Client: The target is a DUF4873 domain-containing protein from Streptomonospora, possibly just one domain of it.

Target sequence: MSGMGDDEEEYHGSATLVAGGVEAEVEAHLAGRFDPLVGAYRWVGRVSADPAADAAYRSGDTRVLLRTPGGHEGAGTLTETNVWGGYRVVGTGAPPFAVPEVALDED

Starting nanobody: QVQLQESGGGLVQAGGSLRLSCAASGNLSSFGNVGWYRQAPGKERELVASIDSFRFTNYADSVKGRFTISRDNAKNTVYLQMNSLKPEDTAVYYCAAERKLTVESLFDGPPEIVYWGQGTQVTVSS

Computed backbone of the complex, before any changes:
């Protein structure tokens, strides 16, 4: 993993989070890489606290969309809380940030 | 090797205001989330407010509309403005901070590093 820096992409900044149909601006710290064992791009990260995310997480419907300023959108799920009231998010497929085409298209 | 030092606590009457300060050793801009926890006697430590490097904030429901968190990277200081104080706000208030995460920690999920101050007592009399 280390030494393959250009195989991993990272985004840190503001993003639009859509949870339960409600849009909110959050801080997002995201990273992604192609997973050859699954044959798909995988991405993970954290989003800052948001009331709609709280409601979605408590209800058990943890599906969210993330959108970053470049117009990239990715579907993910909230998997756990953190000590600041935010959430870990994970997704497979198109990430909510820019990726070189080679890193995305492996199937 | 991060040190956090709180100040501004004290005794205040209900309805009053206090401003807590947390001075960080080193460069505050190297931290992601910073914030305030509090602990009343016999209770668990709870998050009061947090602010990240992009200035997104989070507040406990019990303090929304009364407390305001801010950060001043130039002064390496985090503030908590506490207005309309109630006796139930009585607690020791702790400053807390986390370094910005790496790509490896995002994927692997290692424990977050949280630094704590020594605490400052806030007492609200009725």
């Amino acid at each position: 993993m280390s030494g393959m820096g250009d195989d991993e992409e990272e985004y840190h900044g503001s993003a639009t989070l859509v949870a339960g149909g409600v849009e909110a601006e959050v801080e997002a710290h995201l990273a992604g890489r192609f997973d050859p064992l699954v044959g798909a791009y995988r991405w993970v990260g954290r989003v800052s606290a948001d009331p709609a995310a709280d409601a979605a997480y408590r209800s058990g419907d943890t599906r969210v969309l993330l959108r970053t300023p470049g117009g990239h959108e990715g579907a993910g799920t909230l998997t756990e809380t953190n000590v600041w009231g935010g959430y870990r998010v994970v997704g497979t497929g198109a990430p909510p940030f820019a990726v070189p085409e080679v890193a995305l298209d492996e199937d | 090797q991060v040190q956090l030092q709180e100040s501004g606590g004290g005794l205040v009457q209900a309805g009053g205001s206090l401003r807590l300060s947390c001075a960080a050793s080193g460069n505050l801009s190297s931290f992601g989330n910073v914030g305030w926890y509090r602990q009343a006697p016999g209770k668990e430590r709870e998050l009061v407010a947090s602010i990240d490097s992009f200035r997104f904030t989070n507040y406990a429901d019990s303090v929304k509309g009364r407390f305001t968190i801010s950060r001043d990277n130039a002064k390496n200081t985090v503030y908590l403005q506490m207005n309309s104080l109630k006796p139930e706000d009585t607690a020791v208030y702790y400053c807390a901070a986390e370094r910005k995460l790496t790509v490896e920690s995002l994927f692997d999920g290692p424990p977050e590093i949280v630094y704590w101050g020594q605490g400052t007592q806030v007492t609200v009399s009725s």

How does this binder sit?

Consultant: Every complex here is a computed model, and every binding outcome is a prediction drawn from those models. Numbering is sequential along each chain, not by an antibody scheme.

Binder Asn33, Leu47, Ser50, Ala96 and Glu98 surround Trp84 on a target loop. In CDR3, Leu106 and Phe107 lie across the target's strands, while Glu98 and Glu112 pair with target Arg46. CDR2 covers the strands around target Glu27.

Client: What do F56Q, L106E, G109N and E112G do? Phe56 covers target Ser14 and Glu25 through Glu27, and Leu106 rests on target His29, Leu30, Gly45 and Arg46. Gly109 grazes target Arg88, and Glu112 has its salt bridge.

Consultant: Computed binding goes down sharply, and the binder shifts. Glu106 pairs with target Arg88 and the Gly112 backbone bonds to target Glu80, but Gln56 and Asn109 touch little or nothing. The new polar contacts probably cannot repay the lost hydrophobic packing.

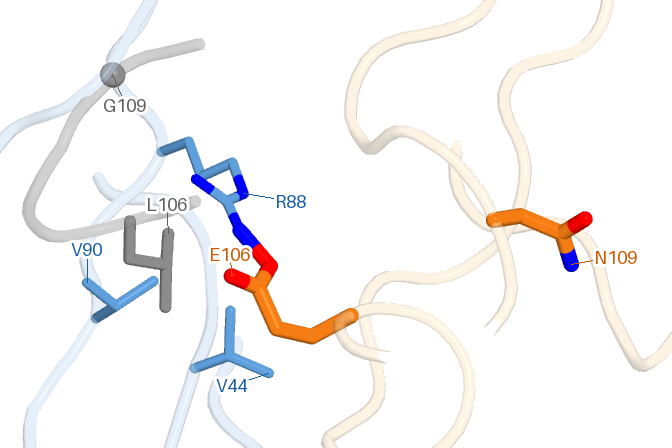
L106E and G109N near target Val44, Arg88 and Val90, with the old binder overlaid on the new pose, old side chains gray, new ones orange and target residues blue. Here and below, any dashes link polar atoms that lie close in one sampled model; the text counts only contacts that most of the models share.

Client: And L28H with K100E? Neither original residue has a lasting target contact.

Consultant: The pair is predicted to be strongly deleterious. Neither new residue engages the target, yet binder Asp52 loses its packing on target Glu27, and Phe107 its backbone hydrogen bond to target Arg88. The contacts at the replaced sites don't explain this.

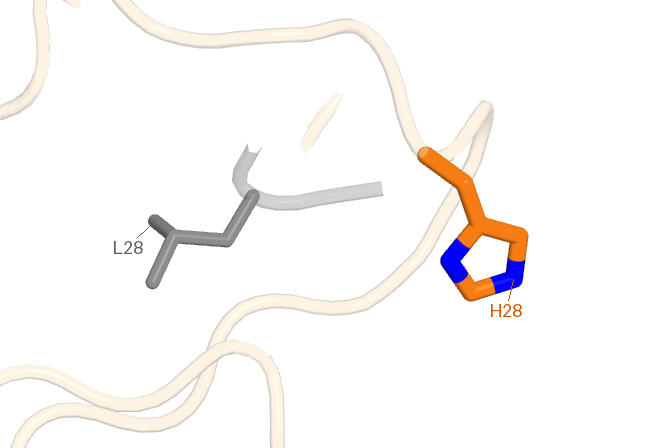
L28H, with the old binder overlaid on the new pose and no target residue near enough to draw.

Client: What about E98Q and L101Q? Both original residues meet target Arg46, Glu98 by charge and Leu101 by packing.

Consultant: Computed binding goes down. Gln98 keeps the hydrogen bond and packing with target Trp84, and Gln101 hydrogen-bonds to Arg46. A neutral amide may be a poor substitute for the salt bridge, though either replacement could be responsible.

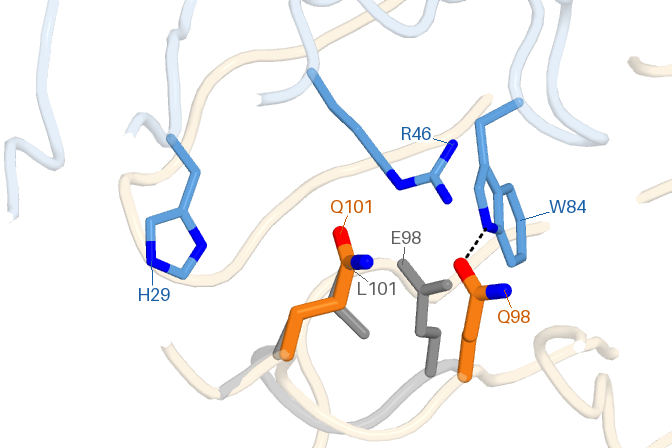
E98Q and L101Q beside target His29, Arg46 and Trp84.

Client: Take N33S, F56Y, A97M and F107L. Asn33 and, faintly, Ala97 touch target Trp84. Phe56 covers the target's Glu27 strand, and Phe107 its Ala31, Gly32, Arg33 and Val44.

Consultant: This design loses a great deal of computed binding. Ser33 still meets Trp84, but Tyr56 moves to target His12, and Leu107 only skims target Arg33, Asp35 and Arg42. Giving up the broad contacts of both phenylalanines is a likely cost.

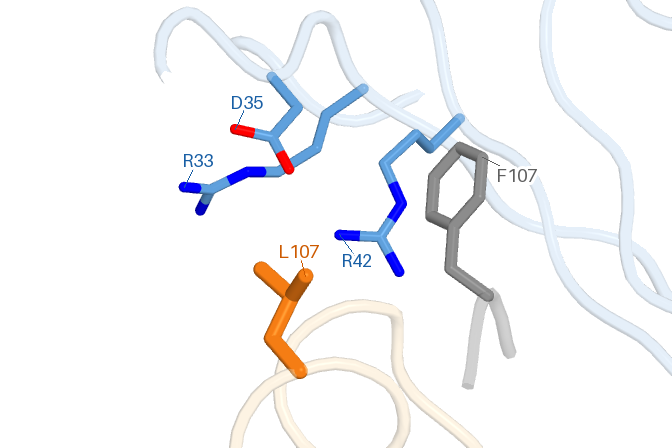
F107L near target Arg33, Asp35 and Arg42, with the old binder overlaid on the new pose.

Client: How about A96F and G109Y? Ala96 sits against target Trp84, and Gly109 brushes target Arg88.

Consultant: They are predicted to be highly deleterious, and no reliable complex emerges. A bulky ring might crowd Trp84, or losing glycine might restrict the CDR3 backbone.

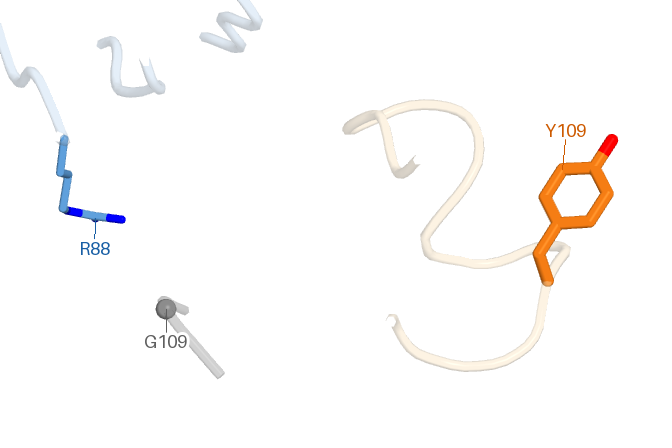
G109Y near target Arg88, overlaid on the earlier pose.

Client: What follows from N33Q, F56A, L106F and E112L? On the target, the originals meet Trp84, the Glu27 strand, the His29 patch and Arg46, respectively.

Consultant: Computed binding falls steeply. In a shifted pose, Gln33 still meets Trp84, Ala56 and Leu112 disengage, and Phe106 lies on target Arg42 and Val44. Binder Phe107 also leaves target Ala31 and Gly32, suggesting that CDR3 fits the strands less well.

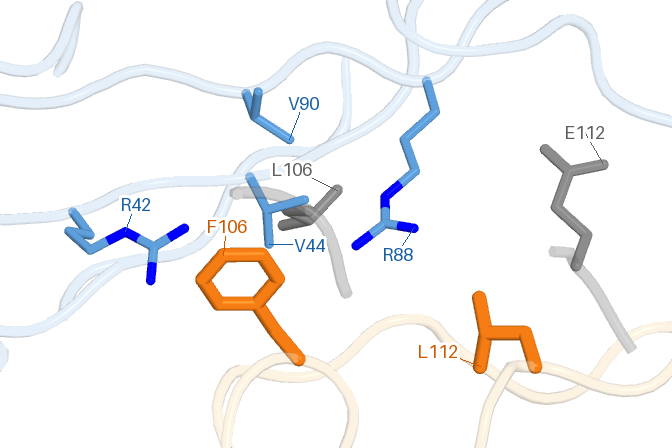
L106F and E112L near target Arg42, Val44, Arg88 and Val90, with the old binder overlaid on the new pose.

Client: And G35A with F107E? Gly35 just reaches target Trp84, while Phe107 spans target Ala31 through Arg33 and Val44.

Consultant: The prediction is strongly deleterious, with no dependable placement of the binder. A carboxylate plausibly suits that partly nonpolar patch poorly, although the added methyl near Trp84 could also matter.

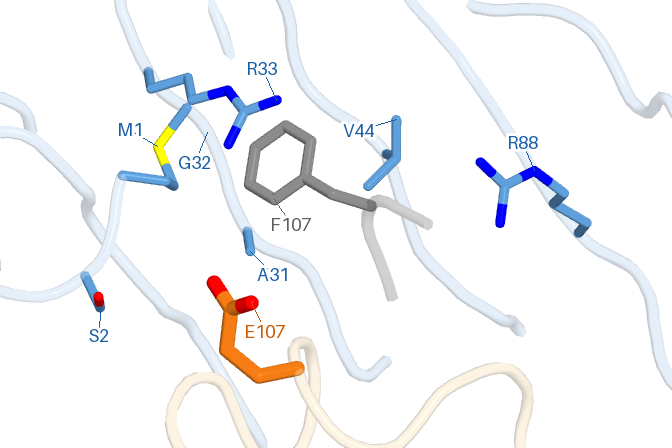
F107E overlaid on the earlier pose, near target Ala31, Gly32, Arg33 and Val44.

Client: Consider S50N, N58S, E98L and F107K. Ser50, Asn58 and Glu98 all contact target Trp84, Glu98 also pairs with target Arg46, and Phe107 covers the target's Ala31 patch.

Consultant: Computed binding goes far down, and the pose is too uncertain to read. Leucine cannot make the polar bonds of Glu98, and lysine might be repelled by target Arg33.

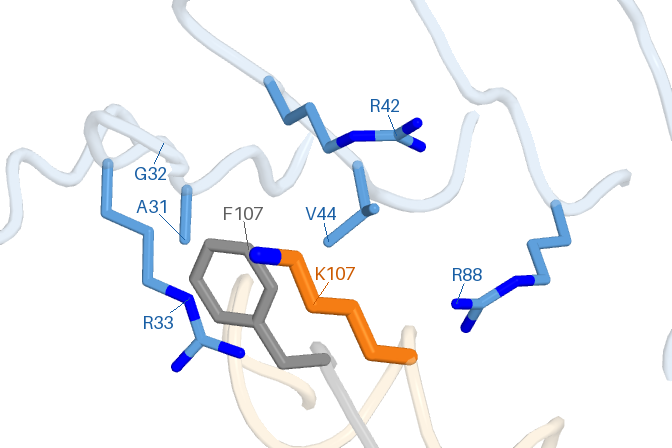
F107K overlaid on the earlier pose, near target Ala31, Arg33, Arg42 and Val44.

Client: What of S50R, N58K, V103T and G109L? Ser50 and Asn58 flank target Trp84, Val103 touches target Glu8, Glu10 and Ala31, and Gly109 grazes target Arg88.

Consultant: Together they are predicted to be very deleterious. There is no trustworthy pose, but long, positively charged side chains may be hard to fit around Trp84.

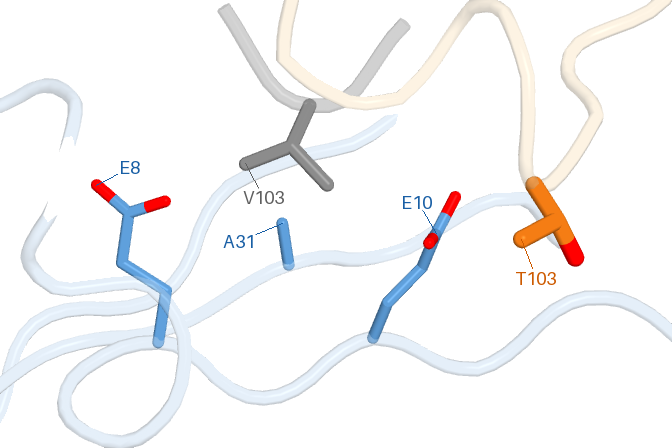
V103T overlaid on the earlier pose, beside target Glu8, Glu10 and Ala31.

Client: Suppose the replacements are S50I, F56T, E98Q and V103A. The originals' target partners include Trp84, Glu27, Arg46 and Glu10, in that order.

Consultant: Computed binding drops heavily, leaving the placement unresolved. Losing an aromatic ring and a salt bridge while adding bulk beside Trp84 could all contribute.

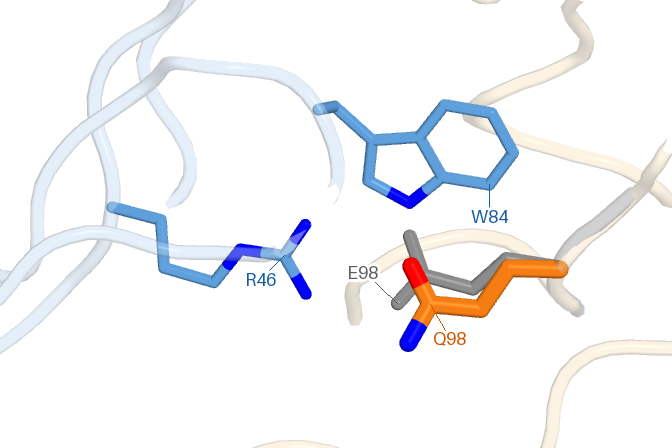
E98Q overlaid on the earlier pose, with target Arg46 and Trp84.

Client: How do F56P, A96P, F107I and G109A fare? The phenylalanines cover the target's Glu27 and Ala31 patches, Ala96 meets its Trp84, and Gly109 brushes its Arg88.

Consultant: They are predicted to be severely deleterious. Pro96 and Ala109 keep similar contacts, but Pro56 disengages and Ile107 holds only target Arg33. The smaller side chains probably cannot cover the strands as flat rings do.

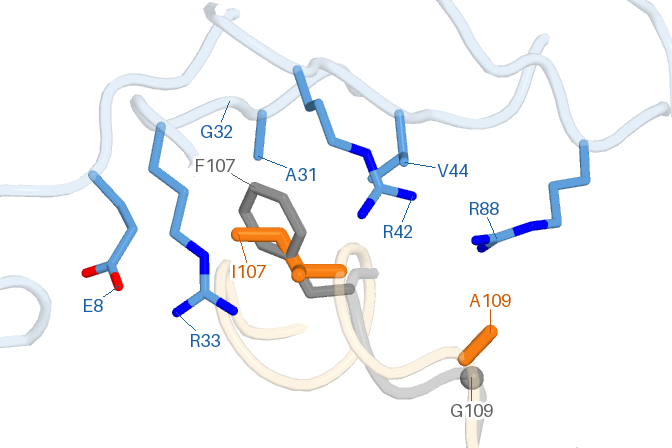
F107I and G109A near target Ala31, Arg33, Val44 and Arg88.

Client: And V34T with F56Q? Val34 hardly reaches target Trp84, while Phe56 lies over target Ser14 and Glu25 through Glu27.

Consultant: Computed binding goes down, so the starting sequence remains the best design so far. Thr34 stays marginal, and Gln56 rests only on Glu27. That smaller footprint is a plausible cause, though binder Phe107 also loses its bond to target Arg88.

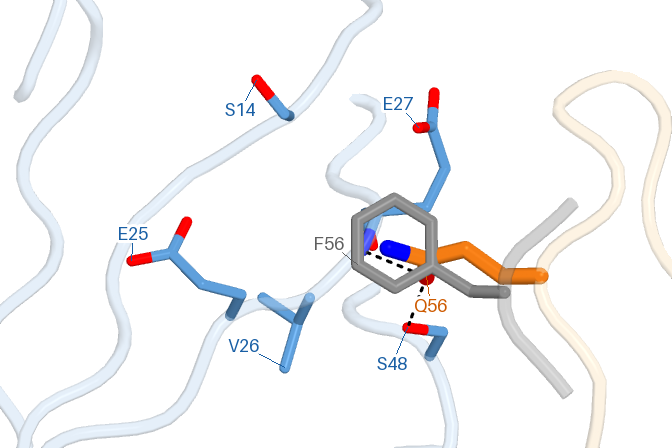
F56Q beside target Ser14, Glu25, Val26 and Glu27.

Client: What happens with D52P, F56Y, A97V and L106Q? Asp52 and Phe56 touch target Glu27, Ala97 skims target Trp84, and Leu106 covers the target's His29 patch.

Consultant: A large fall in computed binding comes with no credible pose. Proline may distort CDR2, and glutamine may be too polar to stand in for Leu106.

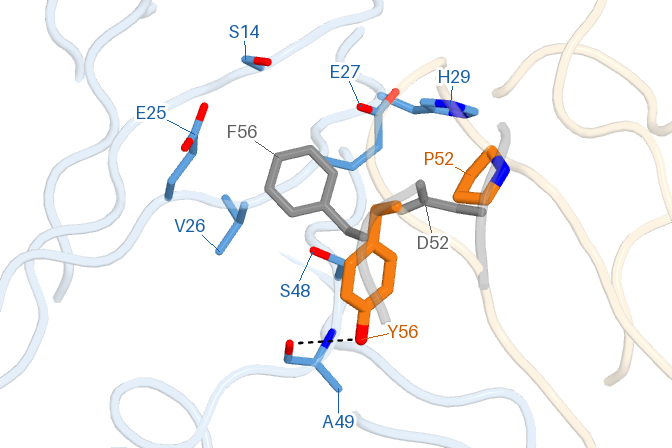
F56Y and D52P near target Glu25, Val26, Glu27 and His29.

Client: What about D52T and F54G? Asp52 sits against target Glu27, close to its like charge, and Phe54 leans on target His12, Gly13 and Glu27.

Consultant: The pair is predicted to be beneficial, and both carry forward in the best design so far. Binder Thr52, Ser53 and the Gly54 backbone all hydrogen-bond to Glu27, while Val114 gains contact with target Trp84. Threonine probably turns a repulsion into an attraction, and glycine may let the loop close around the carboxylate. Their separate shares are unknown.

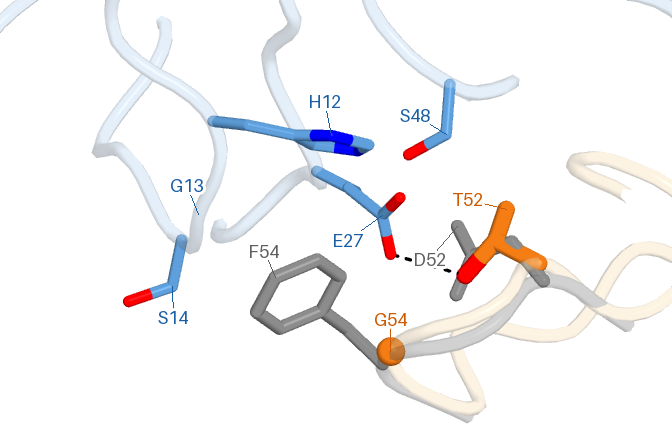
D52T and F54G with target His12, Gly13 and Glu27.

Client: On that background, what do V103P, E112P, I113P and V114M do? Val103 touches target Glu8, Glu10 and Ala31, Glu112 pairs with target Arg46, Ile113 has no stable partner, and Val114 meets target Trp84.

Consultant: They are predicted to be neutral and are not kept. Pro103 retains Glu10 and Ala31, Pro112 and Pro113 make no lasting contact, and Met114 meets target Val83 and Trp84. Binder Asp108 gains a salt bridge to target Arg33, perhaps offsetting the one lost.

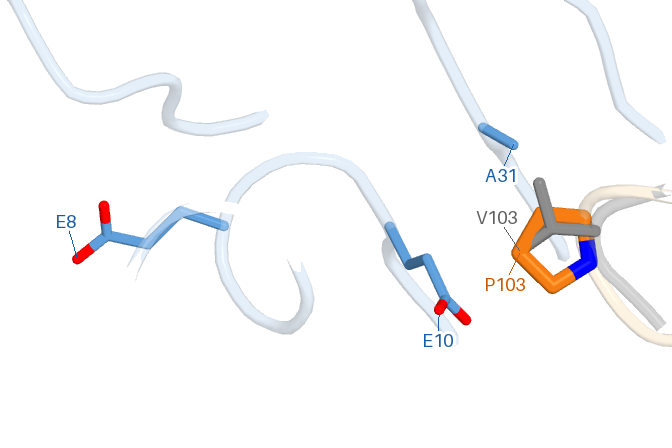
V103P beside target Glu8, Glu10 and Ala31.

Client: And F56V, E98Y, L101F and G109L? Phe56 covers target Glu25 through Glu27, Glu98 and Leu101 meet target Arg46, and Gly109 grazes target Arg88.

Consultant: Computed binding goes down greatly, without a reliable pose. Two new rings may crowd Arg46 just as it loses an acidic partner, and valine likely covers less strand than Phe56.

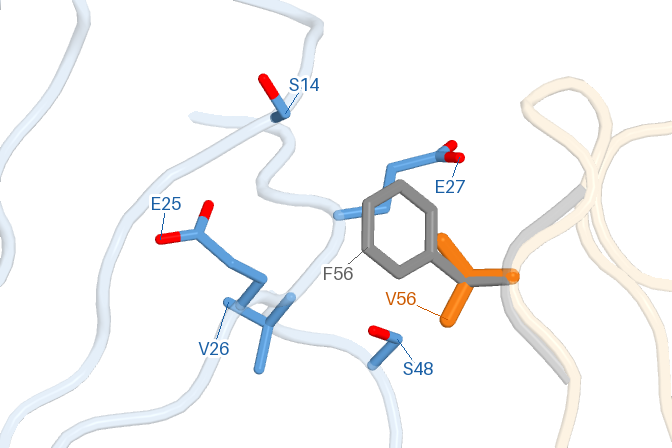
F56V overlaid on the earlier pose, near target Glu25, Val26 and Glu27.

Client: How about S29A, R55G, L101P and V114M? Ser29 has no regular partner, Arg55 skims target Glu27, Leu101 rests on target Arg46, and Val114 on target Trp84.

Consultant: Computed binding goes up, and all four join the best design so far. Pro101 touches target His29 as well as Arg46, Gly55 still skims Glu27, and Ala29 and Met114 have no stable contact. Binder Pro110 gains target Glu80, although Glu104 nears the like charge of target Glu8 and Leu106 leaves target Gly45. Proline may stiffen CDR3 in a useful shape, but no replacement is isolated here.

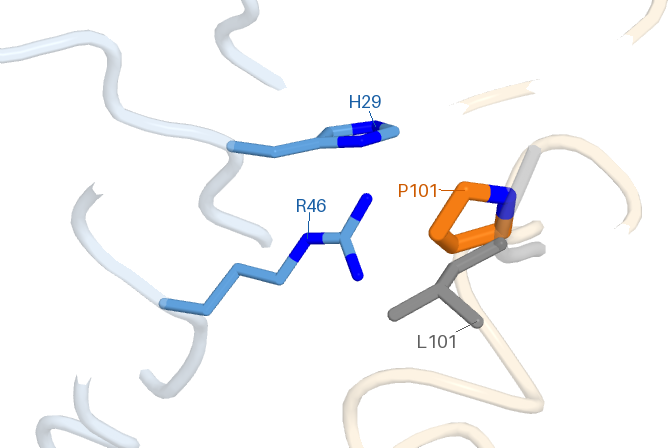
L101P with target His29 and Arg46.

Client: What comes of G35P and L106F? Gly35 lightly touches target Trp84. Leu106 lies on target His29 and Leu30, its backbone bonded to target Arg88.

Consultant: This design is predicted to be strongly deleterious, and its placement is uncertain. Proline could disturb the binder's own strand, and phenylalanine may be too large for the leucine's site.

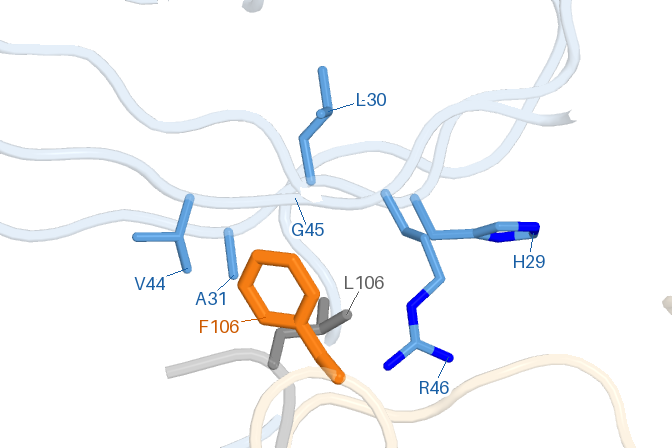
L106F near target His29, Leu30, Val44 and Arg46.

Client: And G35Q, S50Y, G54D and I113T? Gly35 and Ser50 border target Trp84, the Gly54 backbone bonds to target Glu27, and Ile113 has no lasting contact.

Consultant: Computed binding drops a long way, with no dependable pose. Larger side chains may fill the space Trp84 needs, and aspartate would put negative charge back near Glu27.

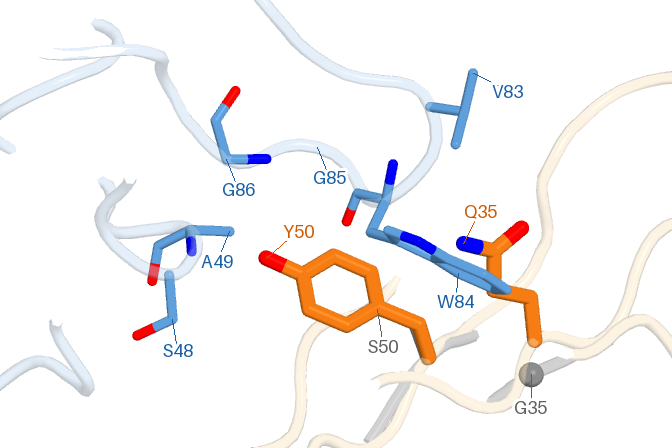
S50Y and G35Q overlaid on the earlier pose, near target Ala49, Val83 and Trp84.

Client: Which design is best overall?

Consultant: The one carrying S29A, D52T, F54G, R55G, L101P and V114M. Its predicted binding is far better than the start's, and its interface is modelled with confidence.

Final sequence: QVQLQESGGGLVQAGGSLRLSCAASGNLASFGNVGWYRQAPGKERELVASITSGGFTNYADSVKGRFTISRDNAKNTVYLQMNSLKPEDTAVYYCAAERKPTVESLFDGPPEIMYWGQGTQVTVSS

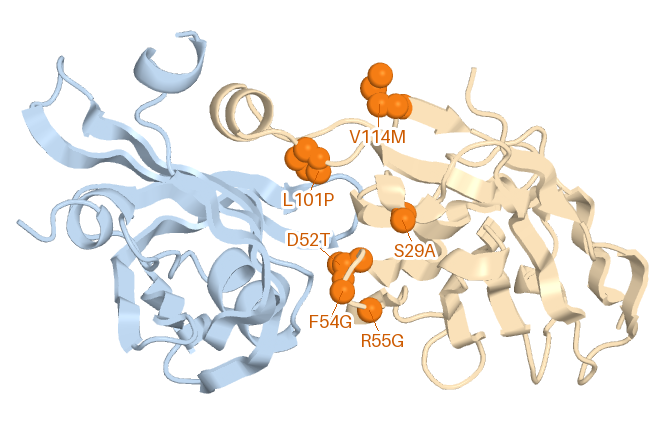
The whole final complex, with the target pale blue, the binder pale orange and side chains that differ from the start as orange spheres.

Client: So what does this target want from a binder?

Consultant: The predictions favor room for target Trp84, lined by binder Asn33, Leu47, Ser50 and Glu98, with small residues at 35 and 96. Binder Tyr37 and Asn58 hydrogen-bond to that target loop's backbone. They also favor an acid at binder position 98 for target Arg46, whereas the Glu112 salt bridge appears dispensable. Around target Glu27, they prefer neutral hydrogen-bond donors, supplied by Thr52, Ser53 and the Gly54 backbone.

Across the target's strands, they favor well-fitted hydrophobic side chains: phenylalanine at binder positions 56 and 107, leucine at 106, and compact residues such as Pro101 and Val103, with the backbone at 106 and 107 bonded to target Arg88. They disfavor acids facing Glu27, bulk around Trp84, and polar or differently shaped residues at binder positions 56, 106 and 107. Because every design changes several residues at once, each of these preferences remains an inference.